# Mutating a minibinder against a Vibrio Abi family protein

The target, an Abi family protein from Vibrio or one domain of it: MAYGKPKRLSKFLPHTTFDDVFALYIFDKRLRILFLDAIERIEINVRNVMAHTLGKHDPMAYLNDSFINPKNCQDLYPSKNKWEKLQDRHQEELGRCQEECINWHRKTNREIPIWAAVEAWSLGSISKYYGLLKGGYQNEIAKT

The starting binder, 64 residues long: QSHHVSMKAIFDVLPEVFAKLEEDDDDDEEKEKRKLIKAMMKNPELRQILIDAVRQAAREVFGV

Co-folded model of the target and the binder:
């Protein structure tokens, strides 16, 4: 049972318990907005760092297995290795990104550079991509 | 303040968020955000972002 003196209201107000509940409801709403904003800022940073760090080496790095730790490229036929699964997911996510990928890609599919492609990928996909990289590239990204 | 957060801290917590096979297709985005918040609370640098958000919300609502 919560009661309280309103911090900015007269102590003669009879609605302190209701005011406390309403304030907590508004606080919860504001906090959710601020948390989502923080998460969004992290996502933007992650995308930008991945695109810049890998893209300066190769604008098409996400199609290039020379960035990938060989342990993730082992031939597991008929099963797909981790690199092959990631490529499938990347292409699936690119295909669903109709606004950017379709308009830009009408000329050739192989010309979607990594800084455009990262906008189509989920944060989960980007996290898996990072995990498959050779350690040198992981370190380069982490230093940023 | 996200520009001051090290990428090492971020990439240390992301695998924890996106690991496991127990994903549900019907509520993945909300579940992922809750897991990310929990993982951020375990990292002192990322936890400070959440603490700052709490302070800001408290300032806006309670005037402190």
């Amino acid at each position: 049972m919560a009661y309280g003196k309103p911090k900015r209201l007269s102590k003669f107000l009879p609605h302190t318990t209701f005011d406390d509940v309403f304030a907590l409801y508004i606080f919860d709403k504001r906090l959710r907005i601020l948390f989502l904003d923080a998460i969004e800022r992290i996502e933007i940073n992650v995308r930008n760092v991945m695109a810049h760090t890998l893209g300066k080496h190769d604008p098409m790095a996400y199609l290039n297995d020379s960035f990938i730790n060989p342990k993730n490229c082992q031939d597991l036929y008929p099963s797909k290795n981790k690199w092959e699964k990631l490529q499938d997911r990347h292409q699936e996510e690119l295909g669903r990104c109709q606004e950017e990928c379709i308009n830009w890609h009408r000329k050739t599919n192989r010309e979607i550079p990594i800084w455009a492609a990262v906008e189509a990928w989920s944060l989960g996909s980007i996290s898996k991509y990072y995990g498959l990289l050779k350690g040198g590239y992981q370190n380069e990204i982490a230093k940023t | 303040q996200s520009h001051h957060v090290s990428m090492k801290a971020i990439f240390d917590v992301l695998p924890e968020v996106f690991a496991k096979l127990e994903e549900d297709d019907d509520d993945d985005e909300e579940k992922e955000k809750r897991k990310l918040i929990k993982a951020m609370m375990k990292n002192p640098e990322l936890r400070q972002i959440l603490i700052d958000a709490v302070r800001q919300a408290a300032r806006e609502v309670f005037g402190v």

## The site

The site was mostly helical and hydrophobic. In the starting design, binder helix 1 lay against target Val46, Met50, Leu123, Tyr130 and Ile141. Helix 3 covered target Ile39 and Ile42, and helix 4 ran along target Phe27, Leu31, Leu34 and Phe35.

All structures and outcomes here were predicted by computer, with a model's interface score standing in for measured binding. Each trial mutated the running best, initially the starting binder, and was compared with it.

## Trial 1: lysine 33 to aspartate, isoleucine 37 to valine, valine 54 to leucine

The predicted effect was strongly negative, and no reliable pose emerged. Binder Lys33 had rested on target Leu36 and Ile39, Ile37 on target Phe35 and Ile39, and Val54 on target Leu31 and Phe35. Shortening two side chains while enlarging another may have spoiled the fit.

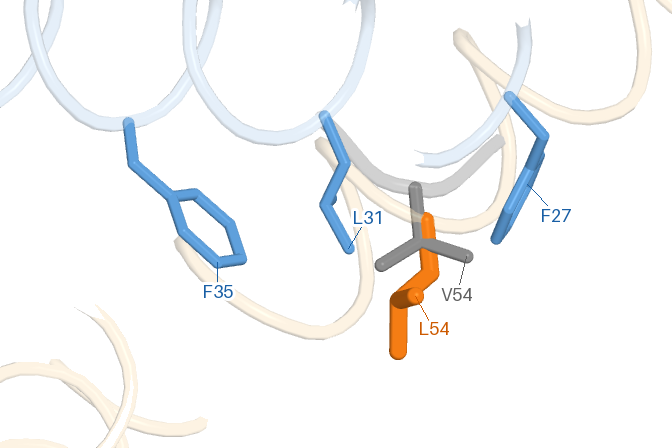
Valine 54 to leucine near target Phe27, Leu31 and Phe35, with the old side chain gray, the new one orange and target residues blue. These views use one predicted model apiece and draw its polar contacts as dashes; only those that persist from model to model count as bonds in the text.

## Trial 2: phenylalanine 11 to valine, phenylalanine 18 to tyrosine, phenylalanine 62 to glutamate

This variant was far inferior by the score and could not be placed with confidence. Binder Phe11 had nestled among target Val46, Met50, Tyr130 and Ile141, while Phe18 met target Leu123 and Gly124, and Phe62 met target Ala23 and Phe27. Valine offers less bulk and glutamate brings charge, so lost hydrophobic packing was a plausible cause.

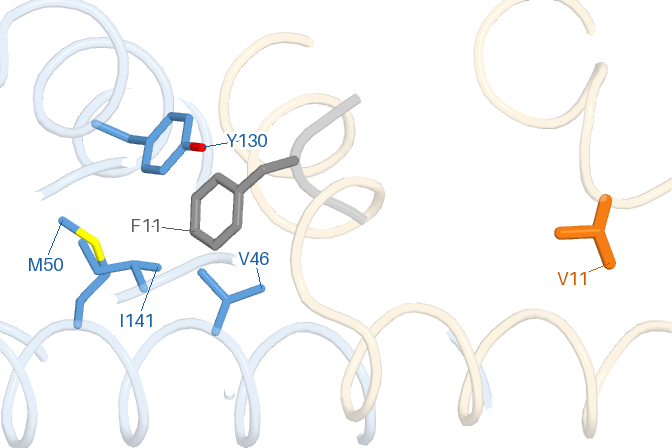
Phenylalanine 11 to valine, overlaid on the earlier pose, among target Val46, Met50, Tyr130 and Ile141.

## Trial 3: leucine 36 to arginine, valine 61 to leucine, phenylalanine 62 to leucine

The predicted effect was again strongly negative, with the pose uncertain. Binder Leu36 had touched target Ile39, a poor partner for a charge. Binder Val61 and Phe62 had shared target Ala23 and Phe27, where leucines preserved the chemistry but perhaps not the shape.

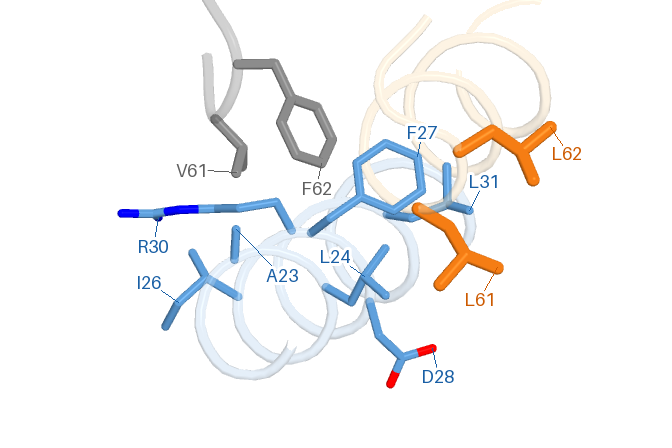
Valine 61 and phenylalanine 62 to leucine, overlaid on the earlier pose, near target Ala23, Ile26 and Phe27.

## Trial 4: serine 2 to phenylalanine, phenylalanine 18 to aspartate, arginine 55 to lysine

The predicted effect was positive, and all three mutations entered the running best. Binder Ser2 had only grazed target Arg41, whereas Phe2 lay against target Arg41, Ile42 and Asn45. Binder position 18 exchanged packing on target Leu123 and Gly124 for a salt bridge to target Lys128. Position 55 made no lasting contact either way, so the added ring and the charge pair were the likelier contributors.

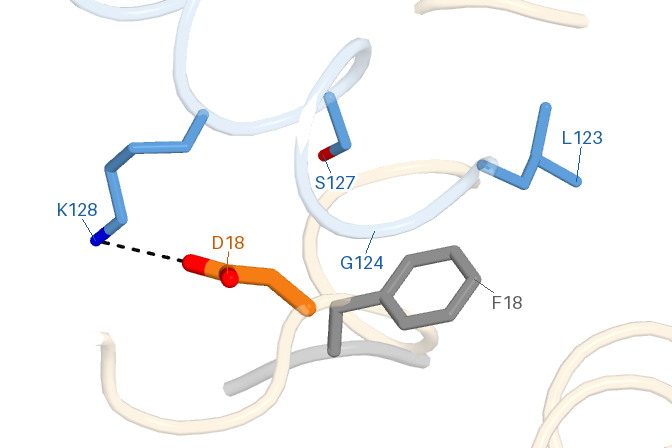
Phenylalanine 18 to aspartate beside target Leu123, Gly124, Ser127 and Lys128.

## Trial 5: aspartate 18 to tryptophan, alanine 58 to tyrosine

By the score this pair was inferior. The pose shifted, and binder Trp18 leaned on target Gly124 and Lys128 without the salt bridge. Binder Tyr58, like the alanine, only brushed target Phe27. The extra bulk apparently did not repay the lost charge pair.

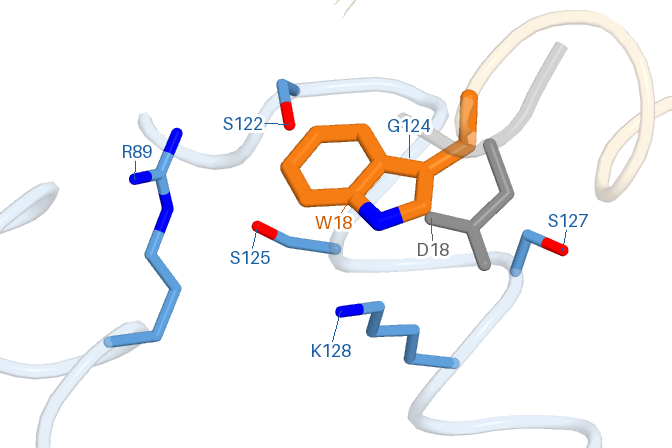
Aspartate 18 to tryptophan near target Gly124, Ser127 and Lys128.

## Trial 6: phenylalanine 11 to tryptophan, aspartate 24 to glutamate

A large negative effect was predicted. Binder Trp11 kept the phenylalanine's partners and added target Ile126, but Glu24 lost a backbone hydrogen bond to target Arg89. Binder Lys33 also left target Leu36, and Val54 left target Phe35. The larger ring may have pried the binder away elsewhere, though its effect was not isolated.

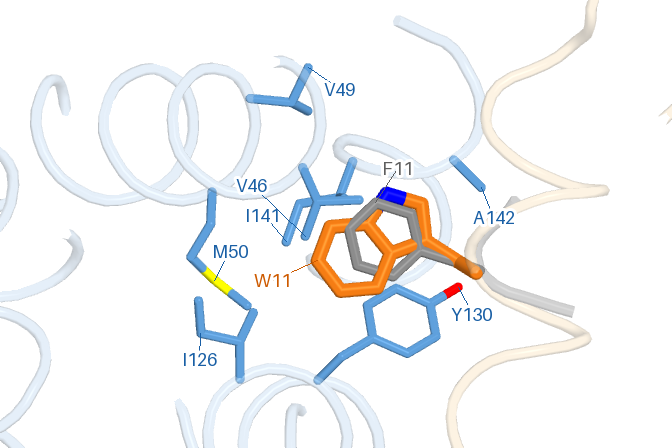
Phenylalanine 11 to tryptophan among target Val46, Met50, Ile126, Tyr130 and Ile141.

## Trial 7: lysine 8 to leucine, glutamate 60 to tyrosine

The result was far inferior by the score, with no trustworthy pose. Binder Lys8 had touched target Ala142, their backbones hydrogen bonded. Binder Glu60 had formed a salt bridge with target Arg30, which neutral tyrosine could not reproduce.

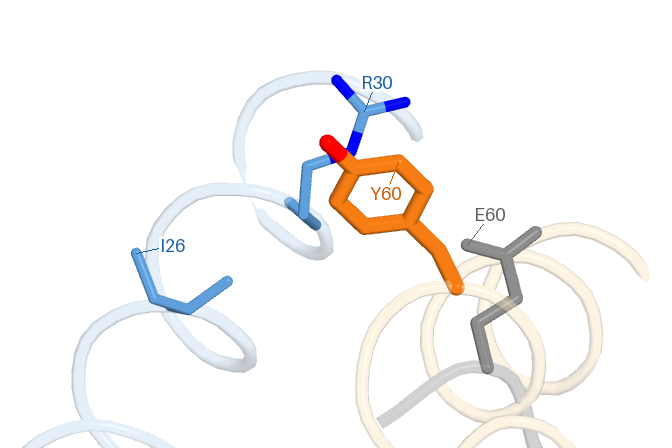
Glutamate 60 to tyrosine beside target Ile26 and Arg30.

## Trial 8: lysine 8 to threonine, aspartate 18 to tyrosine, aspartate 25 to alanine

These mutations had a strongly negative predicted effect and left the pose unresolved. Binder Tyr18 removed the charge facing target Lys128, and Thr8 put a helix-unfriendly branched residue beside target Ala142. Binder Asp25 had made no stable contact, so the other two seemed likelier causes.

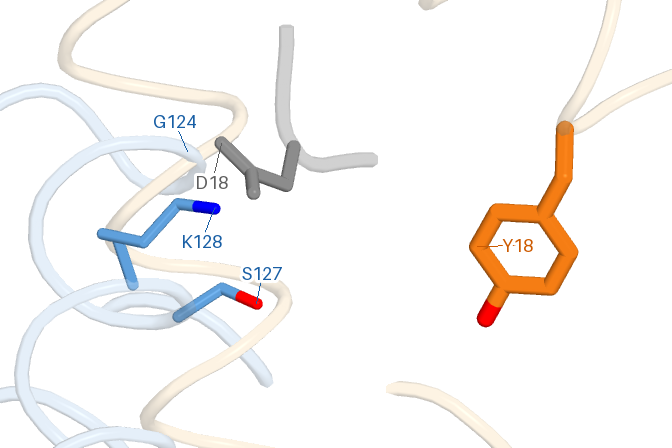
Aspartate 18 to tyrosine, overlaid on the earlier pose, near target Gly124, Ser127 and Lys128.

## Trial 9: lysine 8 to leucine, valine 17 to lysine

By the score this variant was also far inferior, and its placement was unreliable. Binder Val17 had only skimmed target Leu123 and Gly124, and the bond from Lys8 to target Ala142 used backbone atoms that leucine also has. These contacts did not explain so large a drop.

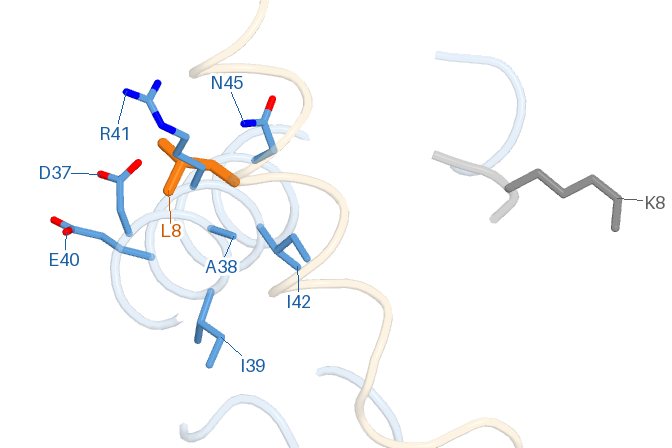
Lysine 8 to leucine, overlaid on the earlier pose, with target Ala38, Arg41, Ile42 and Asn45.

## Trial 10: lysine 8 to methionine, glutamate 60 to aspartate

The predicted effect was sharply negative. Binder Asp60 retained the salt bridge to target Arg30, and Met8 still touched target Ala142, though without the backbone bond. Binder Ala53 lost target Leu34 and Val61 lost target Ala23, perhaps because the shorter acid tugged on helix 4. Every uncharged replacement for Lys8 had now accompanied a large drop, though never alone.

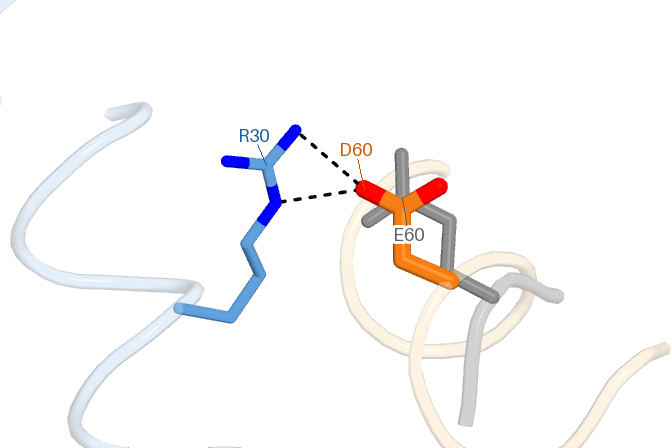
Glutamate 60 to aspartate opposite target Arg30.

## Trial 11: proline 15 to leucine, aspartate 27 to tyrosine, isoleucine 37 to leucine

Superior by the score, this variant became the running best. Binder Pro15 had scarcely reached target Ser127, while Leu15 packed against target Tyr130 and probably suited the helix better. Binder Leu37 kept the isoleucine's partners, target Phe35 and Ile39, and position 27 had no persistent contact before or after. Leu15 offered the clearest explanation, but was not tested separately.

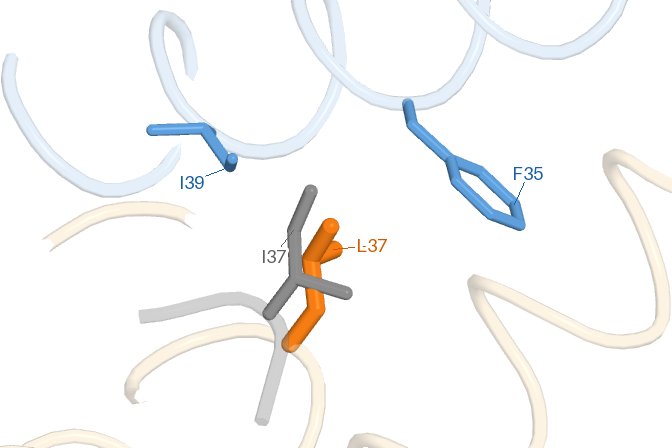
Isoleucine 37 to leucine against target Phe35 and Ile39.

## Trial 12: phenylalanine 2 to glutamine, phenylalanine 11 to valine, leucine 14 to valine

The predicted effect was heavily negative. Binder Gln2 gave up target Ala38 and Ile42 and hardly reached target Arg41. Binder Val11 touched target Tyr130 and Ala142 but lost Val46, Met50 and Ile141, while binder Val14 traded target Val46 and Leu123 for Ser127. The hydrophobic surface under helix 1 was probably left underfilled.

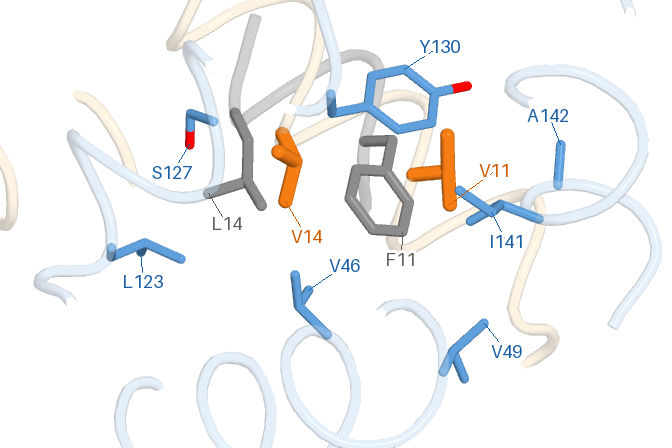
Phenylalanine 11 and leucine 14 to valine near target Val46, Leu123, Ser127, Tyr130 and Ile141.

## Trial 13: phenylalanine 2 to serine, aspartate 18 to phenylalanine, tyrosine 27 to aspartate

These three reversions were inferior by the score. The binder adopted a different pose, in which its Phe18 met target Ile39 and Leu123 instead of pairing with target Lys128. Binder Ser2 lost the ring's packing, and position 27 remained unengaged. This supported the value of Phe2 and Asp18 without separating them.

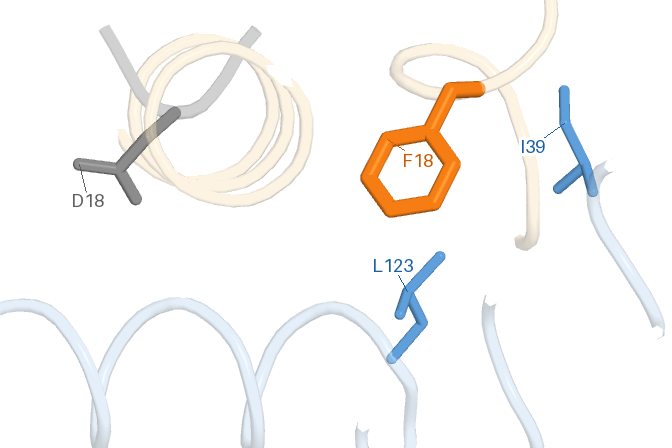
Aspartate 18 to phenylalanine near target Ile39 and Leu123, with the old binder overlaid on the new pose.

## Trial 14: tyrosine 27 to phenylalanine, leucine 37 to alanine

Here the predicted effect was negative. Binder Ala37 no longer reached target Phe35 or Ile39, and binder Lys8 let go of target Ala142. Neither ring at position 27 held a contact, which pointed toward the lost leucine packing.

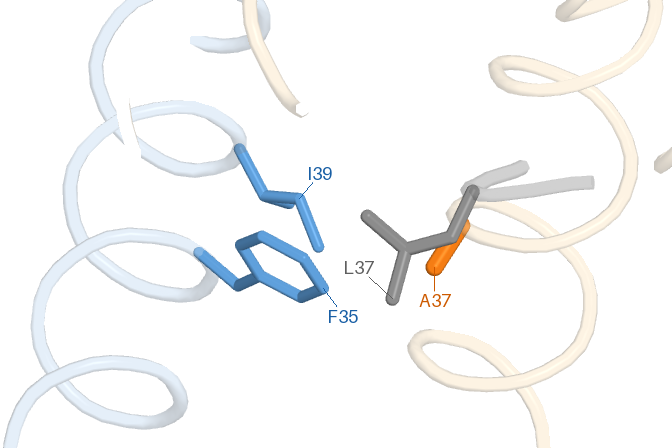
Leucine 37 to alanine opposite target Phe35 and Ile39.

## Trial 15: glutamate 32 to alanine, lysine 35 to valine

A positive effect was predicted, and both mutations were carried forward. Binder Glu32 had held no contact, whereas Ala32 settled against target Leu123; position 35 stayed clear of the target. Binder Phe11 gained target Val49 and Ala142, and Leu14 exchanged target Leu123 for Tyr130. A small nonpolar residue may have let helix 3 approach the target leucine more closely.

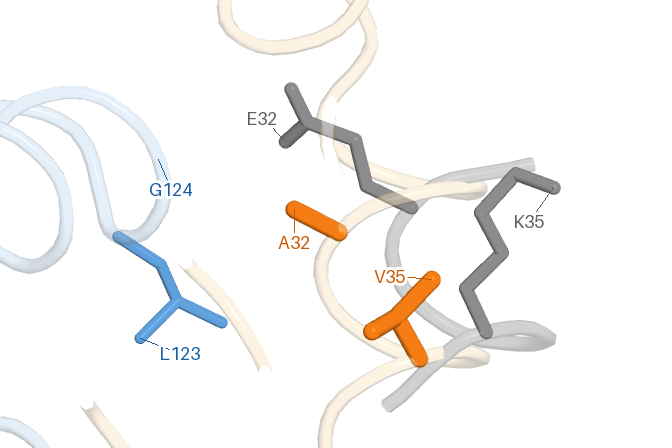
Glutamate 32 to alanine and lysine 35 to valine, with target Leu123 and Gly124.

## Trial 16: lysine 8 to arginine, aspartate 18 to threonine, tyrosine 27 to glutamate

The predicted effect was about neutral, so the running best stood. Binder Arg8 kept the backbone bond to target Ala142 and added a hydrogen bond to target Asn139. Binder Thr18 lost the salt bridge but bonded to the backbone of target Ser127. Binder Tyr27 had by now formed hydrogen bonds with target Arg89 and Glu92; Glu27 lost them and sat near the like-charged Glu92. Gains and losses may have cancelled.

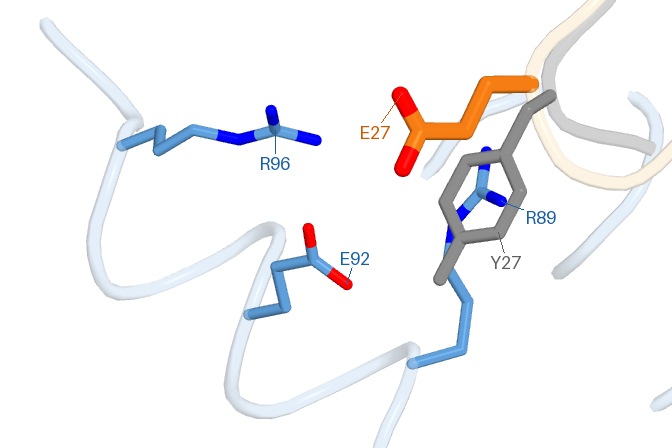
Tyrosine 27 to glutamate near target Arg89, Glu92 and Arg96.

## Trial 17: leucine 50 to glycine, alanine 53 to valine, valine 54 to isoleucine

This set proved inferior by the score. Binder Val53 and Ile54 kept their predecessors' contacts around target Leu31, Leu34 and Phe35, but Gly50 nearly lost Phe35, and glycine tends to weaken helices. Binder Leu14 also left target Ser127 and Tyr130. New salt bridges to target Lys82 and Lys85 evidently did not compensate.

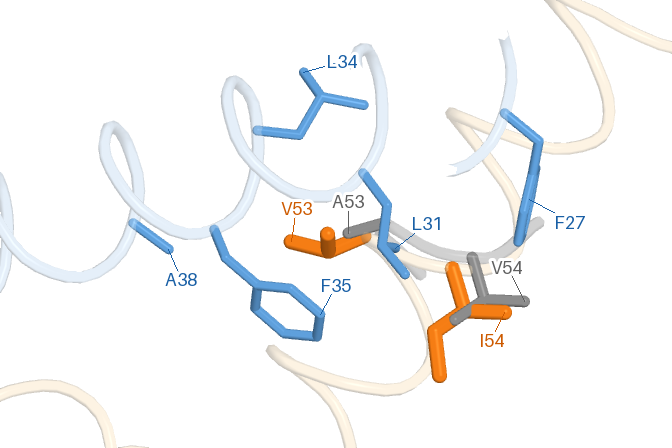
Alanine 53 to valine and valine 54 to isoleucine against target Leu31, Leu34 and Phe35.

## Trial 18: valine 17 to threonine, leucine 50 to phenylalanine, alanine 57 to proline

The predicted effect was large and negative. Binder Thr17 lost target Ser127, while Phe50 kept target Phe35 and added Ala38. Binder Ala57 had fitted against target Phe27, Arg30 and Leu31, but Pro57 retained only Arg30. Proline cannot donate a backbone hydrogen bond and may have distorted helix 4.

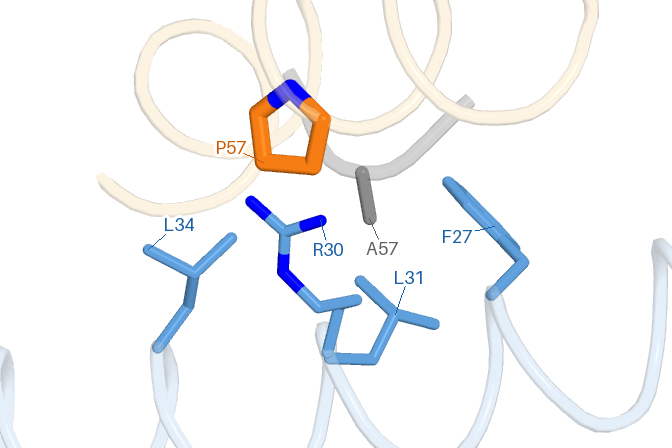
Alanine 57 to proline near target Phe27, Arg30, Leu31 and Leu34.

## Trial 19: leucine 14 to histidine, alanine 32 to valine, valine 61 to phenylalanine

By the score the variant was inferior. Binder His14 formed hydrogen bonds with target Glu43 and Ser127 but gave up packing on target Val46 and Tyr130. Binder Val32 added target Gly124, and Phe61 lost target Ala23. The polar bonds were probably a poor exchange for hydrophobic contact.

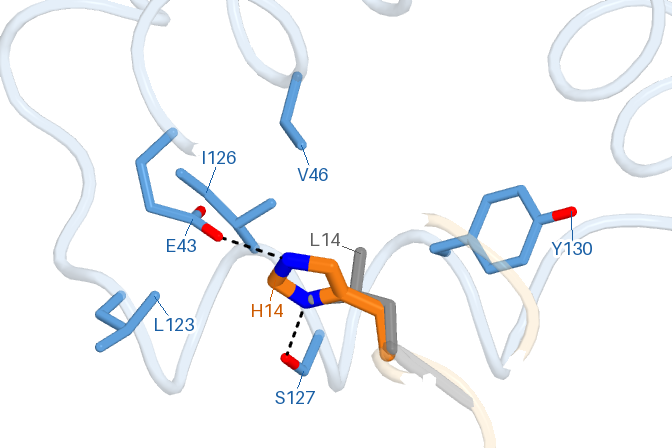
Leucine 14 to histidine among target Glu43, Val46, Ser127 and Tyr130.

## The final design

The best design came from trial 15 and included the mutations of trials 4 and 11. It was far superior to the start by the score, with a confidently predicted interface.

Its sequence: QFHHVSMKAIFDVLLEVDAKLEEDDDYDEEKAKRVLLKAMMKNPELRQILIDAVKQAAREVFGV

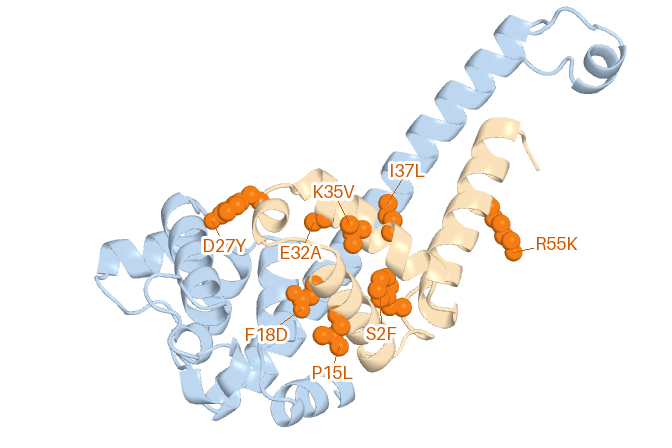
The final complex, target pale blue and binder pale orange, with side chains that differ from the start as orange spheres.

## What the predictions favor against this target

Because mutations came in groups, these preferences are inferences. The predictions favored a hydrophobic center on binder helix 1: Phe11 among target Val46, Met50, Tyr130 and Ile141, with Leu14 and Leu15 against Tyr130 and Phe2 reaching target Ile42. On helix 3 they favored a small Ala32 at target Leu123, and leucines 36 and 37 over target Ile39. Helix 4 did best with its original nonpolar face, Leu50, Ala53, Val54, Ala57, Val61 and Phe62, along the target surface from Ala23 to Phe35.

At the rim, the predictions favored binder Asp18 at target Lys128, Glu60 at target Arg30, and a long basic residue at position 8. Threonine at 18 and glutamate at 27 were tolerated alongside Arg8.

The changes to avoid were shrinking or enlarging binder Phe11, shortening Leu37, making position 14 polar, placing an aromatic ring at 18, removing the charge at 8, and putting glycine or proline into helix 4.